# Fitting a helical minibinder to a protein adenylyltransferase

Target, a protein adenylyltransferase from Hyphomicrobiales: MAETGPKGSYTYPNISDDPDRRDVLRNKLGIQSHKELRVEEYRATAFRLAEITEGDGPKGAFDAQHLKAIHGHIFQDIYEWAGHTRNESPVVDGQRVEPIGNLSKGGTSFLHGSRIEMGLDEAFRPIRNPEILRGSSVERFAEIAGKVLAELNYVHPFREGNGRTQEALDQGVFSAAVIINILARKRDPQPAAILSIPDALRLTHEPVADCARYDSLRRAS

Starting minibinder, 92 residues: MRRDDRDDRDDDDDRREDREMVRLLKQIISNVNKIFQDLRRLFRNDDDDGDDGISDRQMRRRINRRTNATDRLARRLMSFRGFDEFLDFLLR

Backbone model:
């Protein structure tokens, strides 16, 4: 039936006085209860997060587009706006949502929505430094992942799901840096080439596809 | 044996080795991701969650086990005769 609340809202219309049924996010399951949505959201996202931890997540260069792809993967079963930042206007329940400029949680103000693209660019800056791969320890890579996480936490680019999405990306940053450090050091203890974190992370996201291409190229030779 | 038969068999062995190298790499990725999760739990050492019974000592032992397992997988991966070519391809 046609909606009667504000057009372009992330939330269902407030027609009940029950706090559990007010300001509930529009979702693919039609759930209009916070308690119910929380349960179903966590169940569905837990499955998608496990896929990412097993190395079956979205590929990318650990930039804004990759962060959006991760959010889209995690929340694909729950929200039509999965993969879209709060400064965008995706279609939800047939209407474009209004961008969110100001957002706060528990007294903490986040970056204004109009600056999200710049904020994401700054947040990813630590993983653009090619010196990260030279002689760095696991502890150093964990520190860098922590810096990326801290900046992403301030940017707060999504309407919801920022925590899980940001940690999944940081997991990828950490893991790729560790894996490339291990493999490069054991093959060449003094590597001359500098491999950026985005390049290393690409290797960890599609080993099956890369192997198939490799096998095909060997046969052509 | 025929040369064609030997060539086909060598190609099948190479394919099996390539698939095993990919499998090992995926296991390494998974283990390192789990090490990240364990490290995150250590840093999020929430005093409210201290009741879960996992001590810092127990968590460090799990991280050490996963690190040792990852090192063994890496050594196996690097032992394949095709590893250097595999790595060159991946790094292009």
């Amino acid at each position: 039936m046609a909606e009667t609340g504000p057009k372009g809202s992330y939330t269902y219309p407030n027609i009940s006085d029950d706090p559990d049924r007010r300001d509930v996010l529009r979702n693919k399951l039609g759930i209009q209860s916070h308690k119910e949505l929380r349960v179903e959201e966590y169940r569905a996202t837990a499955f998608r997060l496990a896929e990412i931890t097993e190395g079956d997540g979205p590929k990318g260069a650990f930039d804004a587009q990759h962060l959006k792809a991760i959010h889209g993967h995690i929340f694909q079963d729950i929200y039509e706006w999965a993969g879209h930042t709060r400064n965008e206007s995706p279609v939800v329940d047939g209407q474009r949502v209004e961008p969110i400029g100001n957002l706060s949680k528990g007294g903490t103000s986040f970056l204004h929505g109009s600056r999200i693209e710049m904020g994401l660019d700054e947040a990813f800056r630590p993983i653009r430094n090619p010196e990260i791969l030279r002689g760095s320890s696991v502890e150093r890579f964990a520190e860098i992942a922590g810096k990326v996480l801290a900046e992403l936490n301030y940017v707060h680019p999504f309407r919801e799901g920022n925590g899980r999405t940001q940690e999944a990306l940081d997991q990828g940053v950490f893991s790729a840096a560790v894996i490339i450090n291990i493999l490069a050091r054991k093959r060449d203890p003094q590597p001359a080439a500098i491999l950026s974190i985005p390049d290393a992370l690409r290797l960890t996201h599609e080993p099956v596809a890369d192997c198939a291409r490799y096998d095909s190229l060997r046969r052509a030779s | 044996m025929r040369r064609d038969d030997r060539d086909d068999r060598d190609d099948d062995d190479d394919r099996r080795e390539d698939r095993e190298m990919v499998r090992l790499l995926k296991q390494i990725i998974s283990n390192v991701n789990k090490i990240f999760q364990d490290l995150r739990r250590l840093f999020r050492n929430d005093d409210d969650d201290g009741d879960d019974g996992i001590s810092d000592r127990q968590m460090r032992r799990r991280i050490n086990r996963r690190t040792n397992a990852t090192d063994r997988l890496a050594r196996r991966l690097m032992s394949f005769r095709g590893f250097d070519e595999f790595l060159d391809f991946l790094l292009r």

The target site is mostly helical. A hydrophobic stretch (F174, V178, I179, I182, L183) runs between a polar, acidic region (T53, E54, D56, E167, D170, Q171) and the basic pair K186 and R187. Binder helix 1 covers the acidic region and the adjoining hydrophobic surface, while helices 2 and 3 meet the target around L183.

Every structure and effect on binding described here comes from computation rather than experiment. Each step modifies the baseline, the best design so far, and its replacements are kept only if it comes out ahead.

## 1. V22->F and F36->Y

In helix 1, V22 has no lasting target contact, and F36 rests against target D170, Q171 and F174. The pair comes out far ahead in the prediction and enters the baseline. F22 reaches target P207, D210, C211 and Y214. Y36 keeps the old ring's contacts, adds target E167 and hydrogen-bonds to D170. Both the added packing and the hydroxyl plausibly help, but their shares cannot be separated.

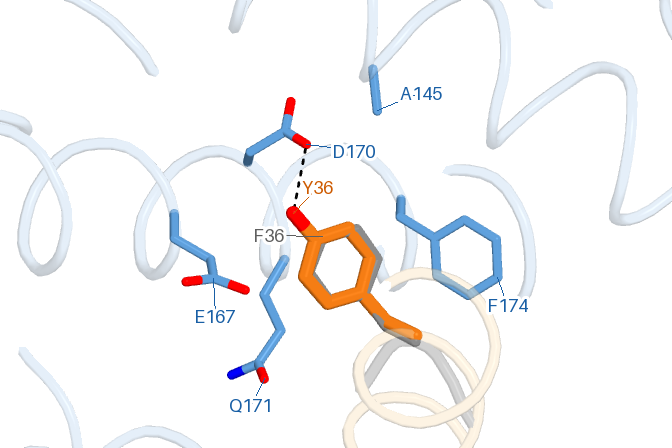
F36->Y near target E167, D170, Q171 and F174, with the old side chain gray, the new one orange and target residues blue. In every panel, a dashed line is a polar contact in that particular model; the text goes by what most predictions agree on, which may be fewer bonds.

## 2. K34->R and Y36->E

Binder K34 forms a salt bridge with target E54, and Y36 bonds to target D170. This variant falls far behind in the prediction, and no reliable pose emerges. Trading a ring for a carboxylate beside acidic target residues is the likelier cause, although R34 is not tested alone.

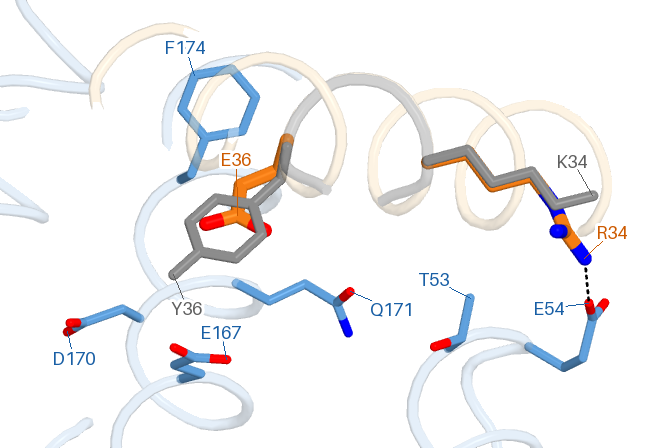
Y36->E and K34->R with target E54, E167, D170 and F174.

## 3. E85->D and R92->H

E85 in helix 3 grazes target Y214 and R218, while the terminal R92 grazes target D199 and R202. The prediction is about level with the baseline. Neither new residue holds a contact, and binder R40 loses its salt bridge to target E167, suggesting that these interactions contribute little.

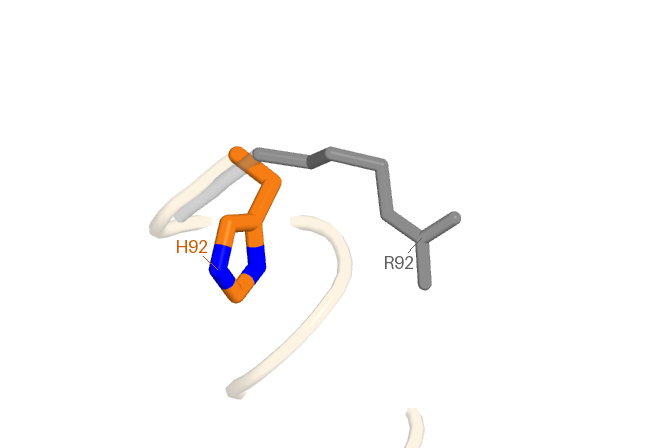
R92->H, with the old binder laid onto the new pose and no target residue near enough to draw.

## 4. N33->D

N33 in helix 1 hydrogen-bonds to target S175 and the backbone of T53, and also touches Q171. The replacement lands far behind in the prediction, without a dependable pose. Aspartate is similar in size but lacks the amide's hydrogen-bond donor, and it probably places a charge in a snug site near target E54.

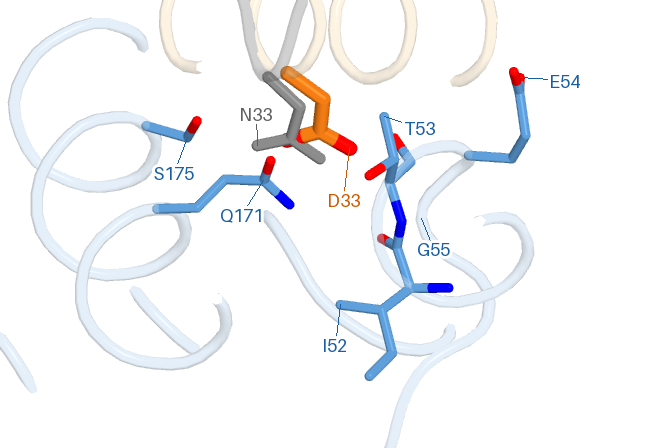
N33->D laid onto the earlier pose, among target T53, E54, Q171 and S175.

## 5. M21->N and F89->Y

M21 in helix 1 has no stable target partner, whereas F89 in helix 3 lies against target D210, R213, Y214 and L217. The prediction puts the pair behind. The pose shifts, Y89 meets target A220 instead, and the backbone hydrogen bond from binder D84 to target R187 disappears. N21 stays unengaged, but either replacement could be responsible.

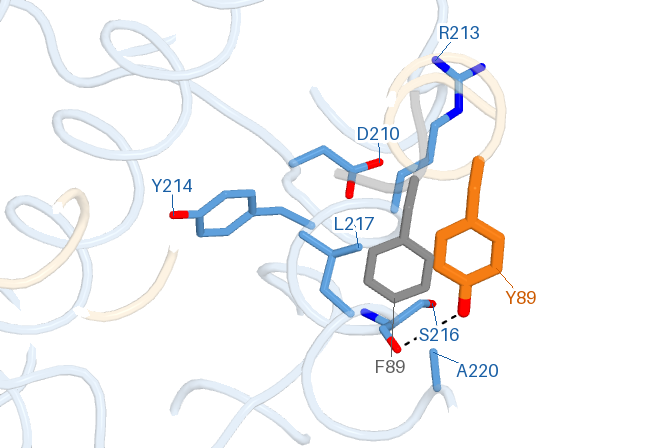
F89->Y with target D210, R213, Y214, L217 and A220.

## 6. T70->L and L90->V

T70 in helix 2 brushes target I182, and L90 in helix 3 contacts target L203. Together the replacements come out behind in the prediction. L70 settles against I182, but the shorter V90 loses its partner. The binder shifts, giving up its M78 and D84 backbone bonds and L87 packing at target K186 and R187. These losses seem to outweigh the gain.

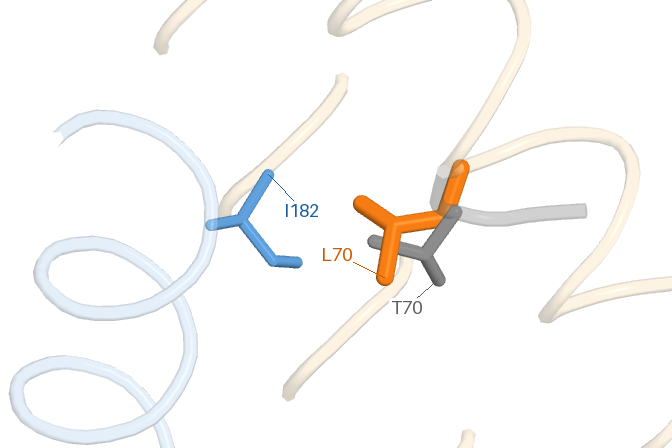
T70->L beside target I182.

## 7. Y36->D

Binder Y36 sits among target E167, D170, Q171 and F174. With aspartate there, the design drops far behind in the prediction and cannot be placed with confidence. A short acid presumably gives up the ring's packing while repelling the neighboring carboxylates.

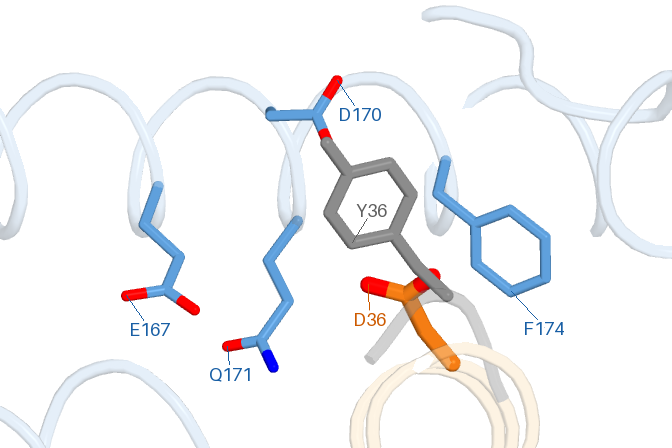
Y36->D with target E167, D170, Q171 and F174.

## 8. M21->N

Binder M21, which makes no persistent target contact, is now replaced alone. The variant finishes behind in the prediction. The pose moves and the D84 bond to target R187 is lost, though binder L25 gains target I179. This replacement could account for step 5, but N21 has no contacts that explain why.

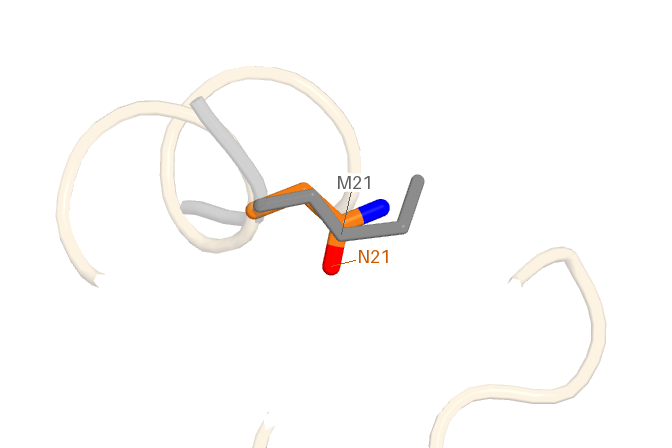
M21->N, with the old binder laid onto the new pose and no target residue within drawing range.

## 9. Y36->D and L87->S

Binder Y36 bonds to target D170, while L87 in helix 3 leans on target L183 and R187. The pair comes out about even in the prediction, despite step 7. D36 touches F174 and lies near the like-charged D170, and S87 retains only L183. The pose changes: binder L39 and F43 find target A142, G146 and L149, while binder K26, I28 and S30 lose contacts. This different fit may offset the aspartate's cost.

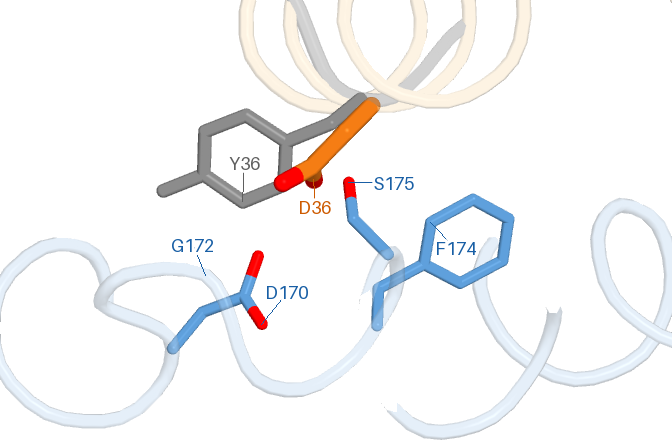
Y36->D near target D170, F174 and S175, with the old binder laid onto the new pose.

## 10. L25->I and M78->R

L25 in helix 1 skims target I179, L183, L203 and P207. M78 in helix 2 lies against target L183 and K186, with a backbone bond to the latter. The prediction leaves this variant far behind. I25 skims only L183, R78 bonds instead to the backbone of target I182, and binder D84 loses its bond to target R187. Lost methionine packing is a plausible cause, though I25 may contribute.

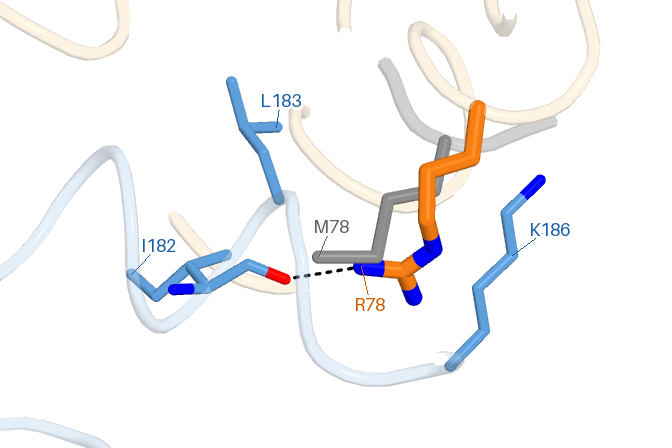
M78->R with target I182, L183 and K186.

## 11. E85->Q

Binder E85 makes only glancing contact with target Y214 and R218. Its neutral counterpart roughly ties with the baseline in the prediction. Q85 rests more fully on Y214, but this peripheral contact apparently adds little.

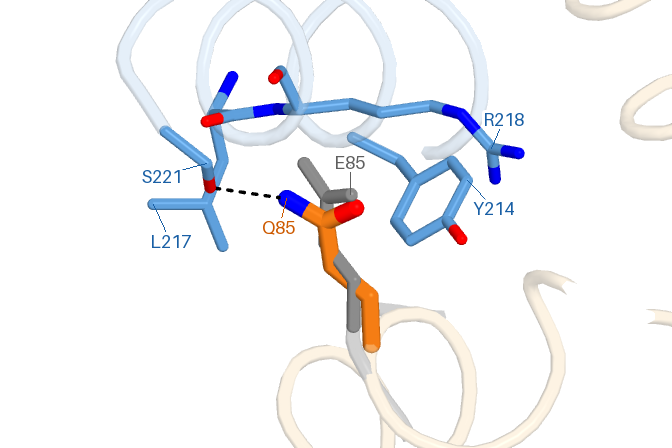
E85->Q with target Y214, L217, R218 and S221.

## 12. A74->E and M78->E

In helix 2, A74 lightly touches target I182, and M78 covers target L183 and K186. The design comes out far behind in the prediction. E74 and E78 form salt bridges with target R185 and K186 respectively, yet neither binder position 78 nor F83 still packs against L183. Exposed ion pairs are probably poor compensation for that hydrophobic contact.

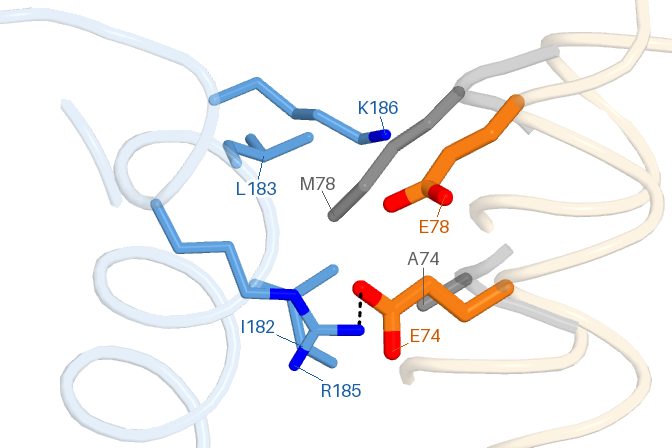
M78->E and A74->E with target I182, L183, R185 and K186.

## 13. F89->Y

Binder F89, against target D210, R213, Y214 and L217, is now replaced alone. The predicted standing is essentially unchanged. Y89 keeps no regular contact, so this packing looks dispensable, which further implicates M21->N in step 5.

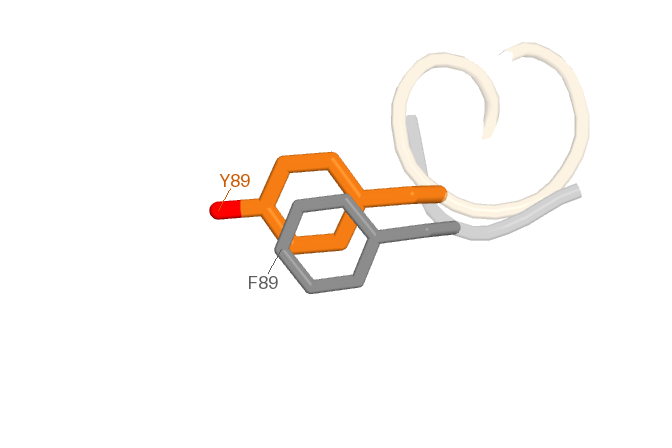
F89->Y, with the old binder laid onto the new pose and no target residue close enough to show.

## 14. L87->Y

Binder L87 contacts target L183 and R187. Tyrosine runs about level in the prediction. It keeps both partners, adds target A184 and hydrogen-bonds to the backbone of I180. The cost of stripping water from the hydroxyl may cancel these gains.

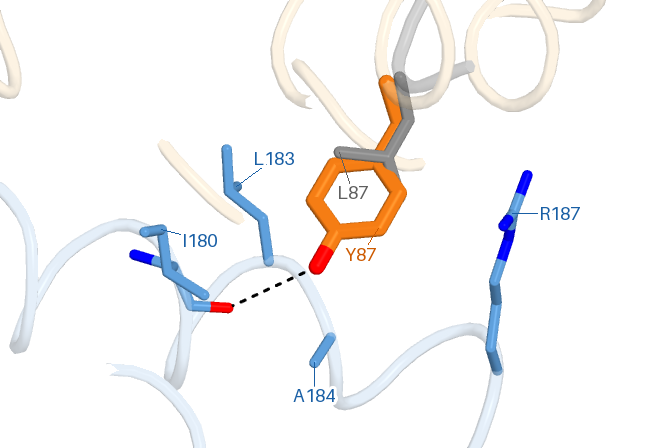
L87->Y among target I180, L183, A184 and R187, with the old binder laid onto the new pose.

## 15. E85->P and L91->R

In helix 3, E85 brushes target Y214 and R218, and L91 rests on target L195. The pair falls behind in the prediction. Neither new residue engages the target steadily, and the D84 backbone bond to target R187 is lost. Proline may distort the helix next to D84, or the loss of leucine packing may be to blame.

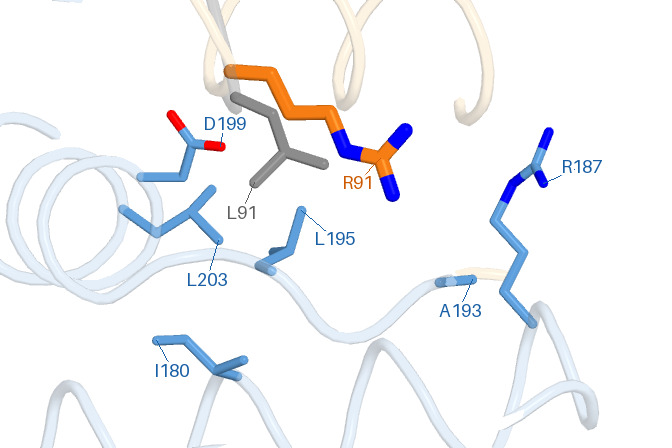
L91->R with target I180, R187, L195 and D199.

## 16. I28->M

I28 in helix 1 sits against target I179. Methionine comes out ahead in the prediction and joins the baseline. M28 keeps I179 and also reaches target L183, probably because its longer, unbranched chain extends farther along the hydrophobic surface.

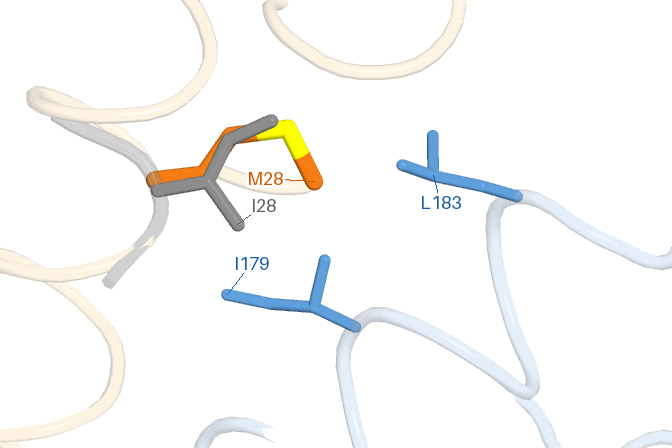
I28->M beside target I179 and L183, with the old binder laid onto the new pose.

## 17. V32->A and F43->Q

In helix 1, V32 nestles among target F174, S175, V178 and I179, while F43 grazes target T204. The prediction is about even with the new baseline. A32 retains only S175, and Q43 just reaches target A142. Binder I35 gains packing with target F174 and Q37 a hydrogen bond to target T53, which may compensate.

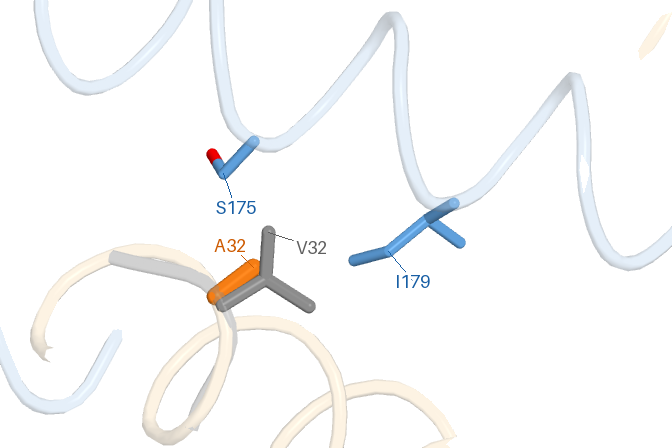
V32->A beside target S175 and I179, with the old binder laid onto the new pose.

## The resulting design and what the target favors

The best design, from step 16, carries V22->F, I28->M and F36->Y. It comes out far ahead of the start in the prediction, with a confidently modelled interface.

Final sequence: MRRDDRDDRDDDDDRREDREMFRLLKQMISNVNKIYQDLRRLFRNDDDDGDDGISDRQMRRRINRRTNATDRLARRLMSFRGFDEFLDFLLR

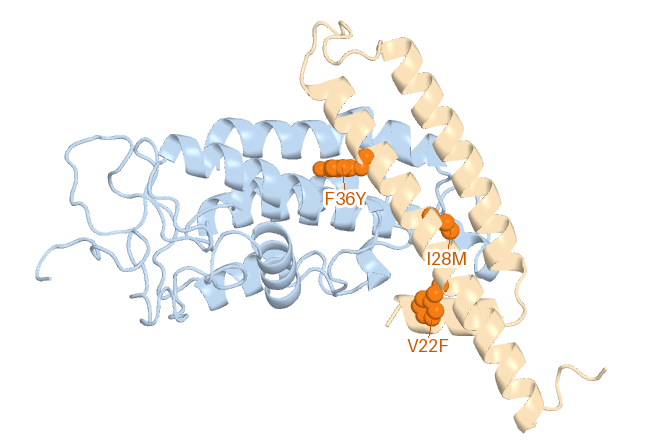
The final complex, with the target pale blue, the binder pale orange and side chains that differ from the start as orange spheres.

At the target's acidic region, the predictions favor neutral hydrogen-bond donors: an amide at binder position 33 and tyrosine at 36, whose ring also covers target F174. Binder K26, K34, R40 and R44 supply the surrounding salt bridges. F22 arrives together with Y36, but is not among the final model's main contacts, so its own value is uncertain.

Along target I179 and L183, the predictions favor nonpolar side chains with reach, most clearly binder M28, alongside M78 and F83. They also favor retaining M21 and the D84 backbone bond to target R187, whose loss accompanies several setbacks. Binder positions 32, 43, 85, 87, 89 and 92 tolerate some change without predicted gain.

The replacements to avoid, on these predictions, are acids at 33 or 36 in this pose, and those that trade packing around target L183 for charge, even when new salt bridges form.